User: The target is a TFIIS N-terminal domain-containing protein from Paniceae.

Target sequence: MAADHPLRRWKPFLAAFGVIDDAIEASSRLDISRDEFRRARCAIVERLCDTPDKDESDELCRGLDRAMVQSLLTLQVVPVAPSTLAKTELVPAVRALRKHECERVRALARDIVRGWRAAAEGDLVKVRAAADKLAQIVLPAERTLPPPRAAGGEQEAAGDGDEKSKMSKDRASGLRIHVL

Starting minibinder: GEEDGSAILALEILKFLKKVMRKTTNERVKRIYDALEREVQVRFPIFVKLDDDDDDDDDDDDDDDD

Folding the sequences together gives this model.
């Protein structure tokens, strides 16, 4: 029982629930509340602390497994900003779940970490491409530019923002893939 | 693998951006490069967290027993 305690396999990861809940709420602009998930999870943990019999404990821990799977699925679809990844414990919390005993939790955690890395690397590649493209256009083309046009909101941009619904995104249009 | 590329890539991009900002005299271009630099700087801590020893203990099965 001690080595097989359901609490044992979840105890190192219980804090990840809160970190993920906070990240989902911070990333949603629709005021999505995680309070239902917090209450349900709290009830499961409290029941586990009451030392139920082995069958109930196993079922409660599978309940935690399902709750984490749903939390990770939700995390995959919310737009987590780069500042959230940089400033919170979200990345280490999800990376730790790659060692969880539930295979589905491990697989989702690996996919999320891989996706975060790919997105962040893709953002860097786009930054470099935008900088190179601008340098090629402005520096050599400066010899062909008419007068130095001081006009134009240069802060947003490349100047000829595509006329499609561009928002005055200061993130540069060529980099809009990671408006995160 | 990837652990050796992401933070290094970010530093190379920052170095490039600073070189270009020093070479241009156009203030609008400087502001654009400054914005690009900020995007890299915001993301740099992400790469540090992602590059931190993340694969060394996945390669072995955690074993099914003690």
């Amino acid at each position: 029982m001690a080595a097989d305690h359901p609490l044992r396999r979840w105890k190192p990861f219980l804090a990840a629930f809160g970190v993920i809940d906070d990240a989902i709420e911070a990333s949603s602009r629709l005021d999505i509340s995680r309070d239902e998930f917090r209450r349900a999870r709290c009830a499961i943990v409290e029941r586990l602390c009451d030392t139920p019999d082995k069958d109930e404990s196993d079922e409660l821990c599978r309940g935690l497994d399902r709750a984490m799977v749903q939390s990770l699925l939700t995390l995959q679809v919310v737009p987590v900003a780069p500042s959230t990844l940089a400033k919170t414990e979200l990345v280490p919390a999800v990376r730790a779940l790659r060692k969880h005993e539930c295979e589905r939790v491990r697989a989702l955690a690996r996919d999320i970490v891989r996706g975060w890395r790919a997105a962040a690397e893709g953002d860097l590649v786009k930054v470099r491409a935008a900088a190179d493209k601008l340098a090629q256009i402005v520096l050599p083309a400066e010899r062909t530019l008419p007068p130095p046009r001081a006009a134009g909101g240069e802060q947003e941009a490349a100047g000829d923002g595509d006329e499609k619904s561009k928002m005055s995104k200061d993130r540069a249009s060529g980099l809009r893939i990671h408006v995160l | 693998g990837e652990e050796d590329g992401s933070a290094i890539l970010a530093l190379e991009i920052l170095k490039f951006l600073k070189k270009v900002m020093r070479k241009t005299t156009n203030e609008r271009v400087k502001r654009i490069y400054d914005a690009l630099e900020r995007e890299v700087q915001v993301r740099f801590p992400i790469f540090v967290k992602l590059d931190d020893d993340d694969d060394d203990d996945d390669d072995d099965d955690d074993d099914d027993d003690d």

Model: Every structure and outcome here reflects a computational prediction of the interface rather than a laboratory measurement.

User: What does E2R+F16Y+F47I do in the first round?

Model: Predicted affinity is higher, and this variant becomes the template, the design that further mutations build on. In binder helix 1, Tyr16 keeps a ring against target Ala131, reaches target Arg128 and adds a hydrogen bond to target Asp132, which phenylalanine's side chain cannot make. In helix 2, Ile47 retains target Ala120 and Leu124 but leaves Glu121. Binder position 2 stays out of contact, while Tyr33 loses a hydrogen bond to the target backbone at Ala131. The new hydroxyl plausibly helps, but its effect is not isolated.

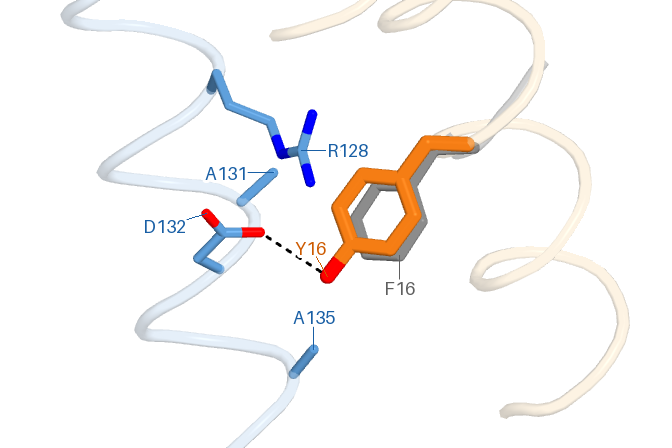
F16Y is shown with the old side chain in gray, the new one in orange, and target Arg128, Ala131, Asp132 and Ala135 in blue. Only one of the repeated predictions is pictured each time, with dashes for its possible hydrogen bonds; the text counts only contacts that most of the models share.

User: What about E3D+Y16W+K23M?

Model: This is expected to reduce affinity sharply, so the template stays. Binder Trp16 lies against target Ala131, Asp132 and Ala135 but lacks tyrosine's hydrogen bond. Shortening binder Glu3 to aspartate removes a salt bridge with target Arg117. Either loss could outweigh the firmer contact that binder Met23 makes with target Leu139.

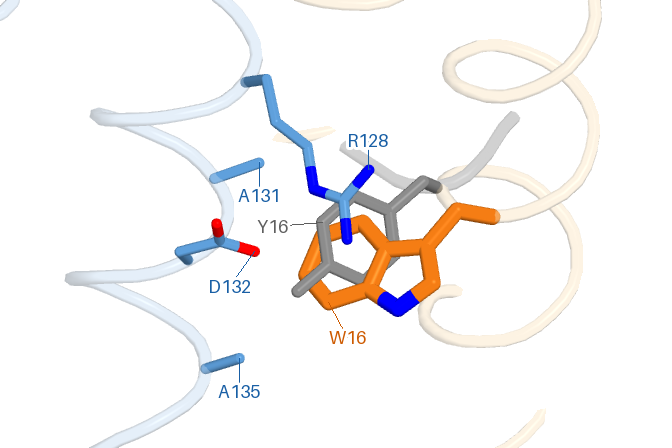
Y16W appears beside target Arg128, Ala131, Asp132 and Ala135.

User: How does I13M+K23N+E39W fare?

Model: It is far inferior by the score and is dropped. In the template, Ile13 of helix 1 rests against target Leu124 and Arg128, whereas binder Lys23 and Glu39 only graze the surface. Replacing branched isoleucine with flexible methionine may loosen that fit, but the variant cannot be placed reliably, so the cause is uncertain.

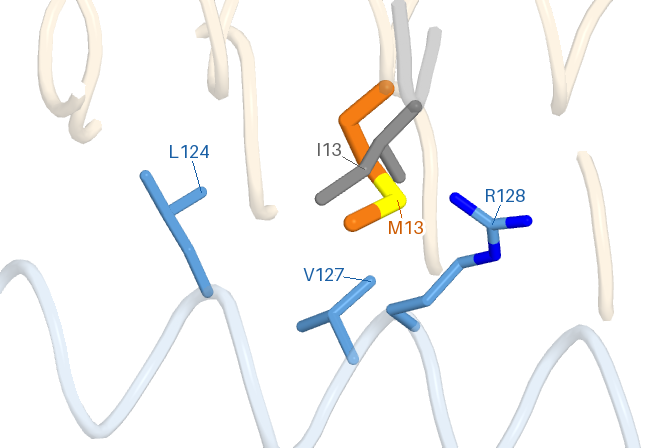
I13M is drawn with target Leu124, Val127 and Arg128.

User: And I46K+I47M, in helix 2?

Model: Predicted affinity is much lower, and the template keeps both isoleucines. Binder Ile46 covers target Pro82, Leu85 and Ala86, while Ile47 meets target Ala120 and Leu124. A charged lysine probably suits this nonpolar patch poorly, although the variant's placement is too uncertain to show what either new side chain does.

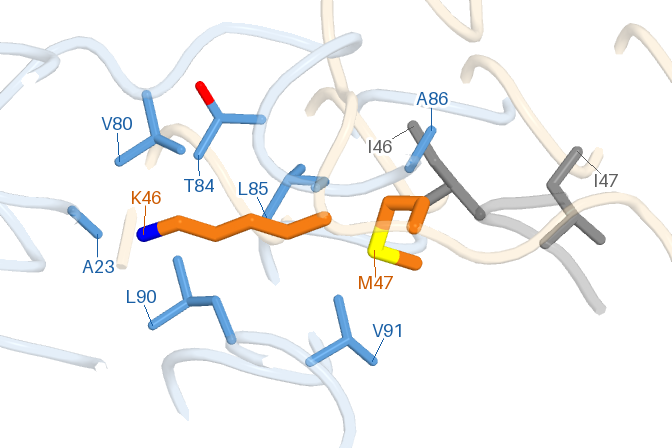
I46K+I47M is overlaid on the earlier pose, with target residues including Val80, Leu85, Ala86 and Val91.

User: What happens with L14Y+K23A+K49Y?

Model: The combination is predicted to diminish binding greatly and is not kept. Binder Lys49, in helix 2, donates hydrogen bonds to the target backbone at Ala86 and Thr88. Tyr49 gives these up to lie against target Val91, Pro92 and Arg95, and the binder shifts. Since binder positions 14 and 23 have little or no contact either way, losing the amine at 49 is the likeliest cause.

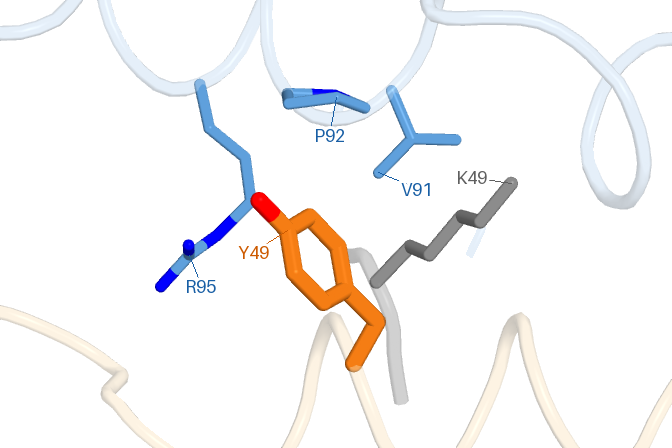
K49Y is seen with target Val91, Pro92 and Arg95.

User: What comes of F44Y+D51Y?

Model: The pair is expected to enhance affinity, and both mutations join the template. At the end of binder helix 2, Tyr51 leans on target Arg117, a pairing that suits an aromatic ring and a flat, positive group. The binder shifts, and its backbone hydrogen bond to target Arg95 passes from position 51 to Asp52. Binder position 44 remains off the interface, so Tyr51 offers the more direct explanation, though neither mutation is tested alone.

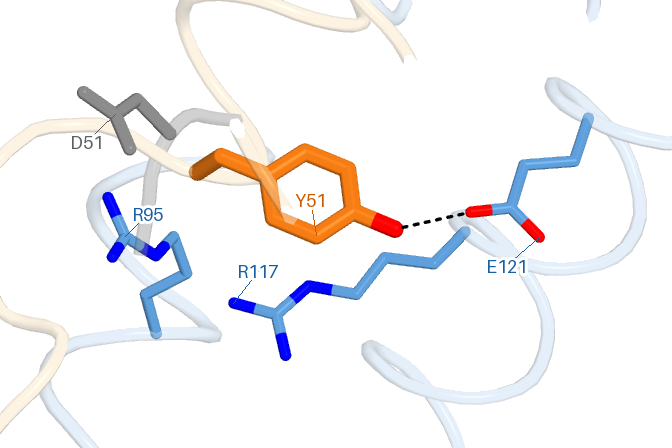
D51Y is displayed with target Arg95, Arg117 and Glu121.

User: How does Q41E+D65E compare?

Model: Predicted affinity is essentially unchanged, so the template stands. Neither binder position 41 in helix 2 nor position 65 in the acidic tail holds on to the target, before or after.

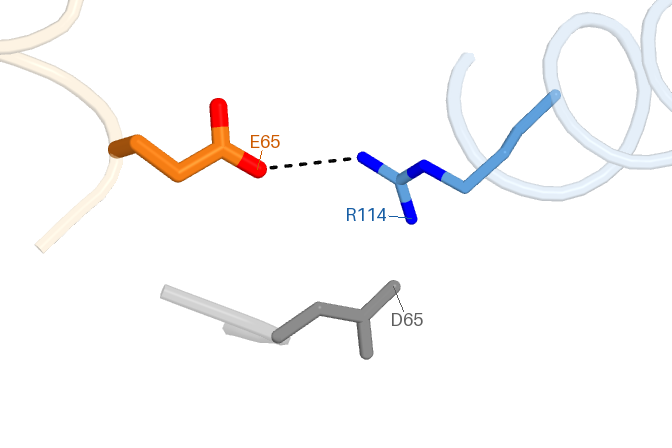
D65E is pictured with target Arg114.

User: What is the effect of T25S+V48R+D52Y?

Model: These are predicted to be tolerated, with no gain to carry forward. Binder positions 25 and 48 stay out of contact. In the loop after helix 2, Tyr52 preserves the hydrogen bond to target Arg95, presumably because that bond uses the binder's backbone.

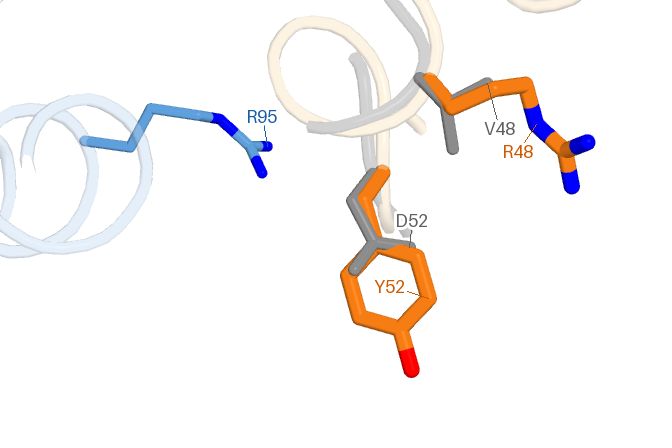
V48R+D52Y is shown with target Arg95.

User: And K23A+D52Y?

Model: The variant is level by the score and is not adopted. Binder position 23, in helix 1, has no lasting partner as lysine or alanine, and Tyr52 now only brushes target Arg95. Tolerance of K23A here adds to the suspicion that K49Y drives the loss in round five.

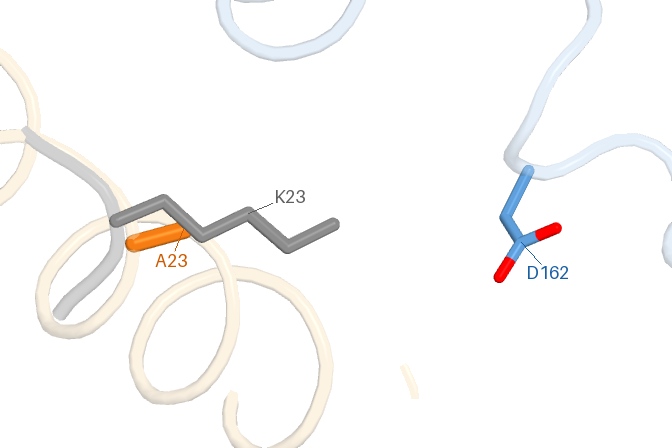
K23A appears with target Asp162.

User: What does I46Y+D58N+D63E do?

Model: Expected affinity stays about the same, and the template is retained. Binder Tyr46 covers the same nonpolar patch as isoleucine and extends to target Ala120 as the binder shifts, suggesting room for a ring. In binder helix 3, Asn58 loses aspartate's salt bridge to target Arg117, while tail position 63 stays free. These effects may be small or may cancel.

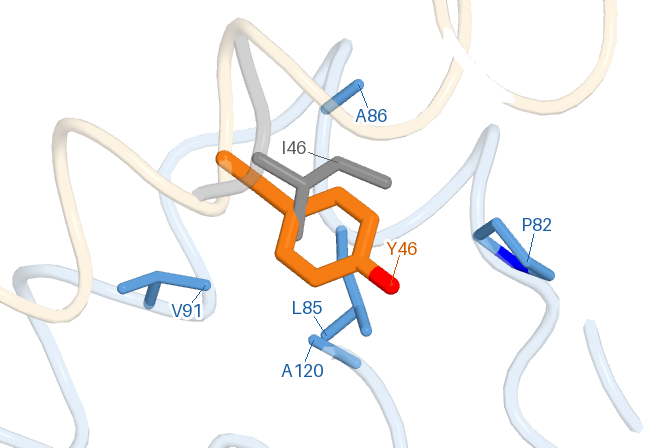
I46Y is drawn among target Pro82, Leu85, Ala86 and Ala120.

User: How about R2L+L50K?

Model: This is predicted to be severely damaging and is discarded. Binder Leu50, late in helix 2, nestles among target Val91, Trp116 and Arg117, and its backbone hydrogen-bonds to target Arg95 and Arg117. Lys50 loses all of this, merely skimming target Arg176 in a shifted complex. Binder position 2 remains unengaged, so the likely problem is a charge at a hydrophobic anchor.

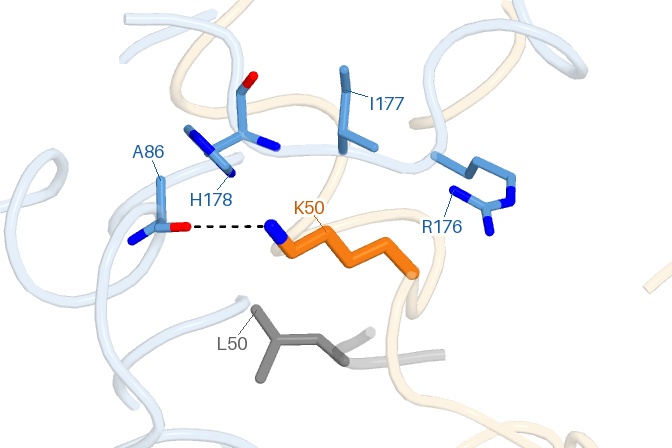
L50K is seen with target Ala86, Arg176, Ile177 and His178.

User: What follows from K23A+D53G?

Model: Both are predicted to be tolerated, with no advantage over the template, which stays. Binder Ala23 makes only glancing contact with target Leu139, and loop position 53 has no stable partner as aspartate or glycine. Neither original side chain seems to contribute much.

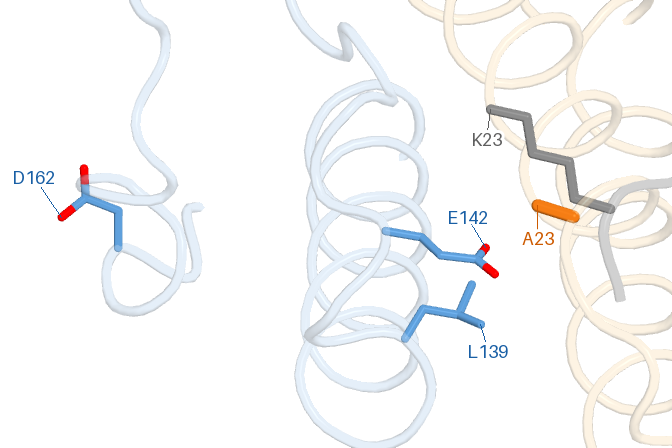
K23A is displayed with target Leu139, Glu142 and Asp162.

User: And I8K+I13K, in helix 1?

Model: Predicted affinity is far lower, so neither is kept. Binder Lys13 abandons isoleucine's place against target Leu124 and Arg128 for contact with Ala131 and a salt bridge to Asp132. The binder moves, and its Leu9 and Ala10 also leave target Leu124. With binder position 8 still off the interface, this suggests that a new ion pair cannot replace the hydrophobic cluster.

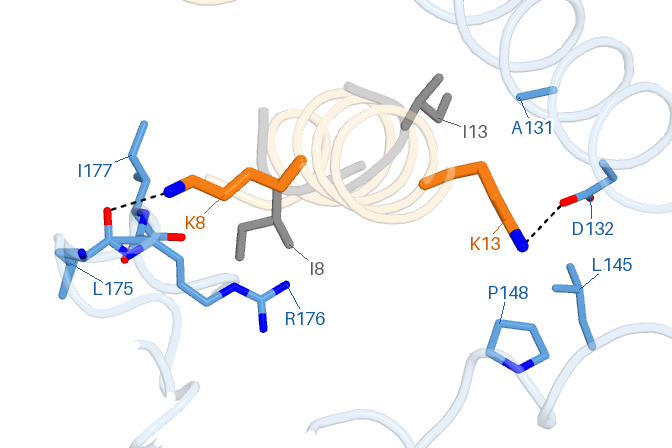
I8K+I13K is pictured with target residues including Ala131, Asp132, Leu145 and Arg176.

User: Where does E39D+L50F+D63E land?

Model: It is much inferior by the score, leaving the template in place. Binder Phe50 keeps leucine's neighbors and adds target Val113, but its backbone no longer bonds to target Arg95 or Arg117. The binder shifts, its Lys49 and Asp52 lose their bonds to target Arg95, and its Tyr51 leaves target Arg117. Contacts at binder positions 39 and 63 remain faint or absent, so the ring's bulk is the probable cause.

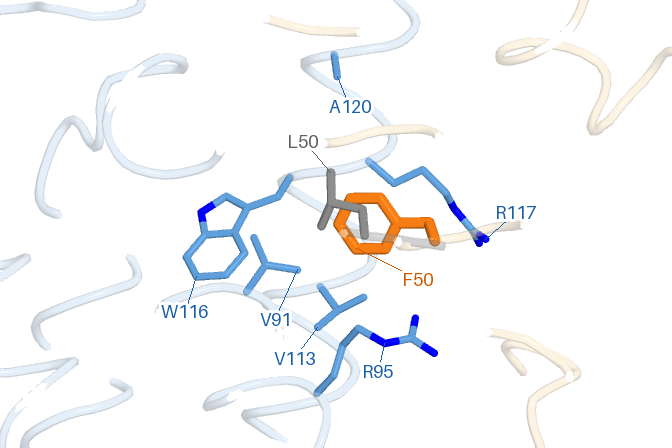
L50F is shown among target Val91, Arg95, Val113, Trp116, Arg117 and Ala120.

User: What about L36I+I46Y?

Model: The pair is predicted to diminish binding strongly and is set aside. In binder helix 2, Leu36 spans target Val127, Ala130 and Ala131, whereas Ile36 reaches only Ala131. Binder Tyr46 makes the same contacts as in the neutral tenth round, again with a shift. That points toward L36I, perhaps because branching nearer the backbone fits this surface poorly.

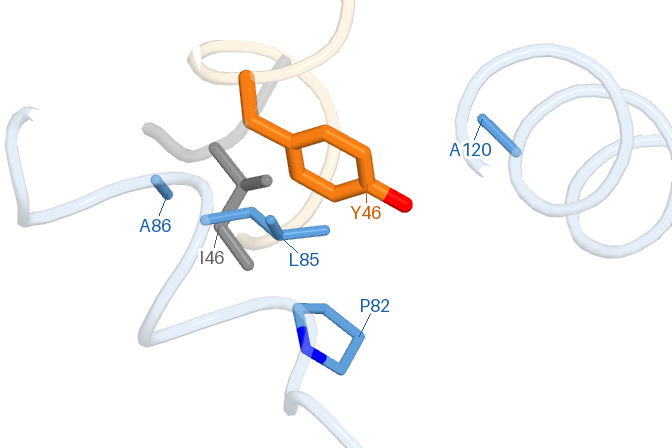
I46Y appears with target Pro82, Leu85, Ala86 and Ala120.

User: Which design is best overall?

Model: The template from round six, carrying E2R+F16Y+F44Y+F47I+D51Y, is far superior to the start by the score, and its interface is predicted with confidence.

Final sequence: GREDGSAILALEILKYLKKVMRKTTNERVKRIYDALEREVQVRYPIIVKLYDDDDDDDDDDDDDDD

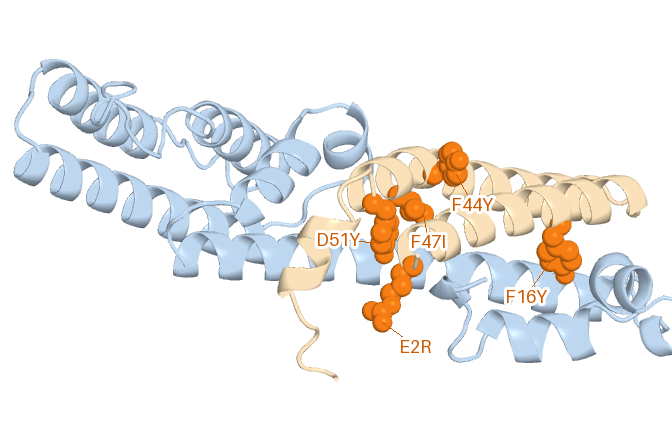
The final complex has the target in pale blue, the binder in pale orange, and side chains that differ from the start as orange spheres.

User: What does this target want from a binder?

Model: The predictions favor hydrophobic coverage of the target helix from Ala120 to Val138. Binder Leu9, Ala10, Ile13, Val40 and Ile47 gather around target Leu124, while binder Leu36, Tyr33, Ile32 and Val29 continue along that helix. Binder position 46 accepts isoleucine or tyrosine against target Pro82, Leu85 and Ala86, and position 50 appears to need leucine's size and shape beside target Val91 and Trp116.

Around this core, the favored binder has Tyr16 hydrogen-bonding to target Asp132, Arg43 pairing with target Asp123, Lys49 bonding to the target backbone and Tyr51 resting on target Arg117. Its own backbone also engages target Arg95 and Arg117.

Because the mutations come in groups, lessons about single positions are inferences. Still, the predictions argue against lysine at binder positions 13, 46 and 50, tryptophan at 16, tyrosine at 49, and even the mild-looking L36I and L50F. Changes at peripheral binder positions such as 25, 41, 48, 53 and 65 appear tolerated but bring no predicted gain.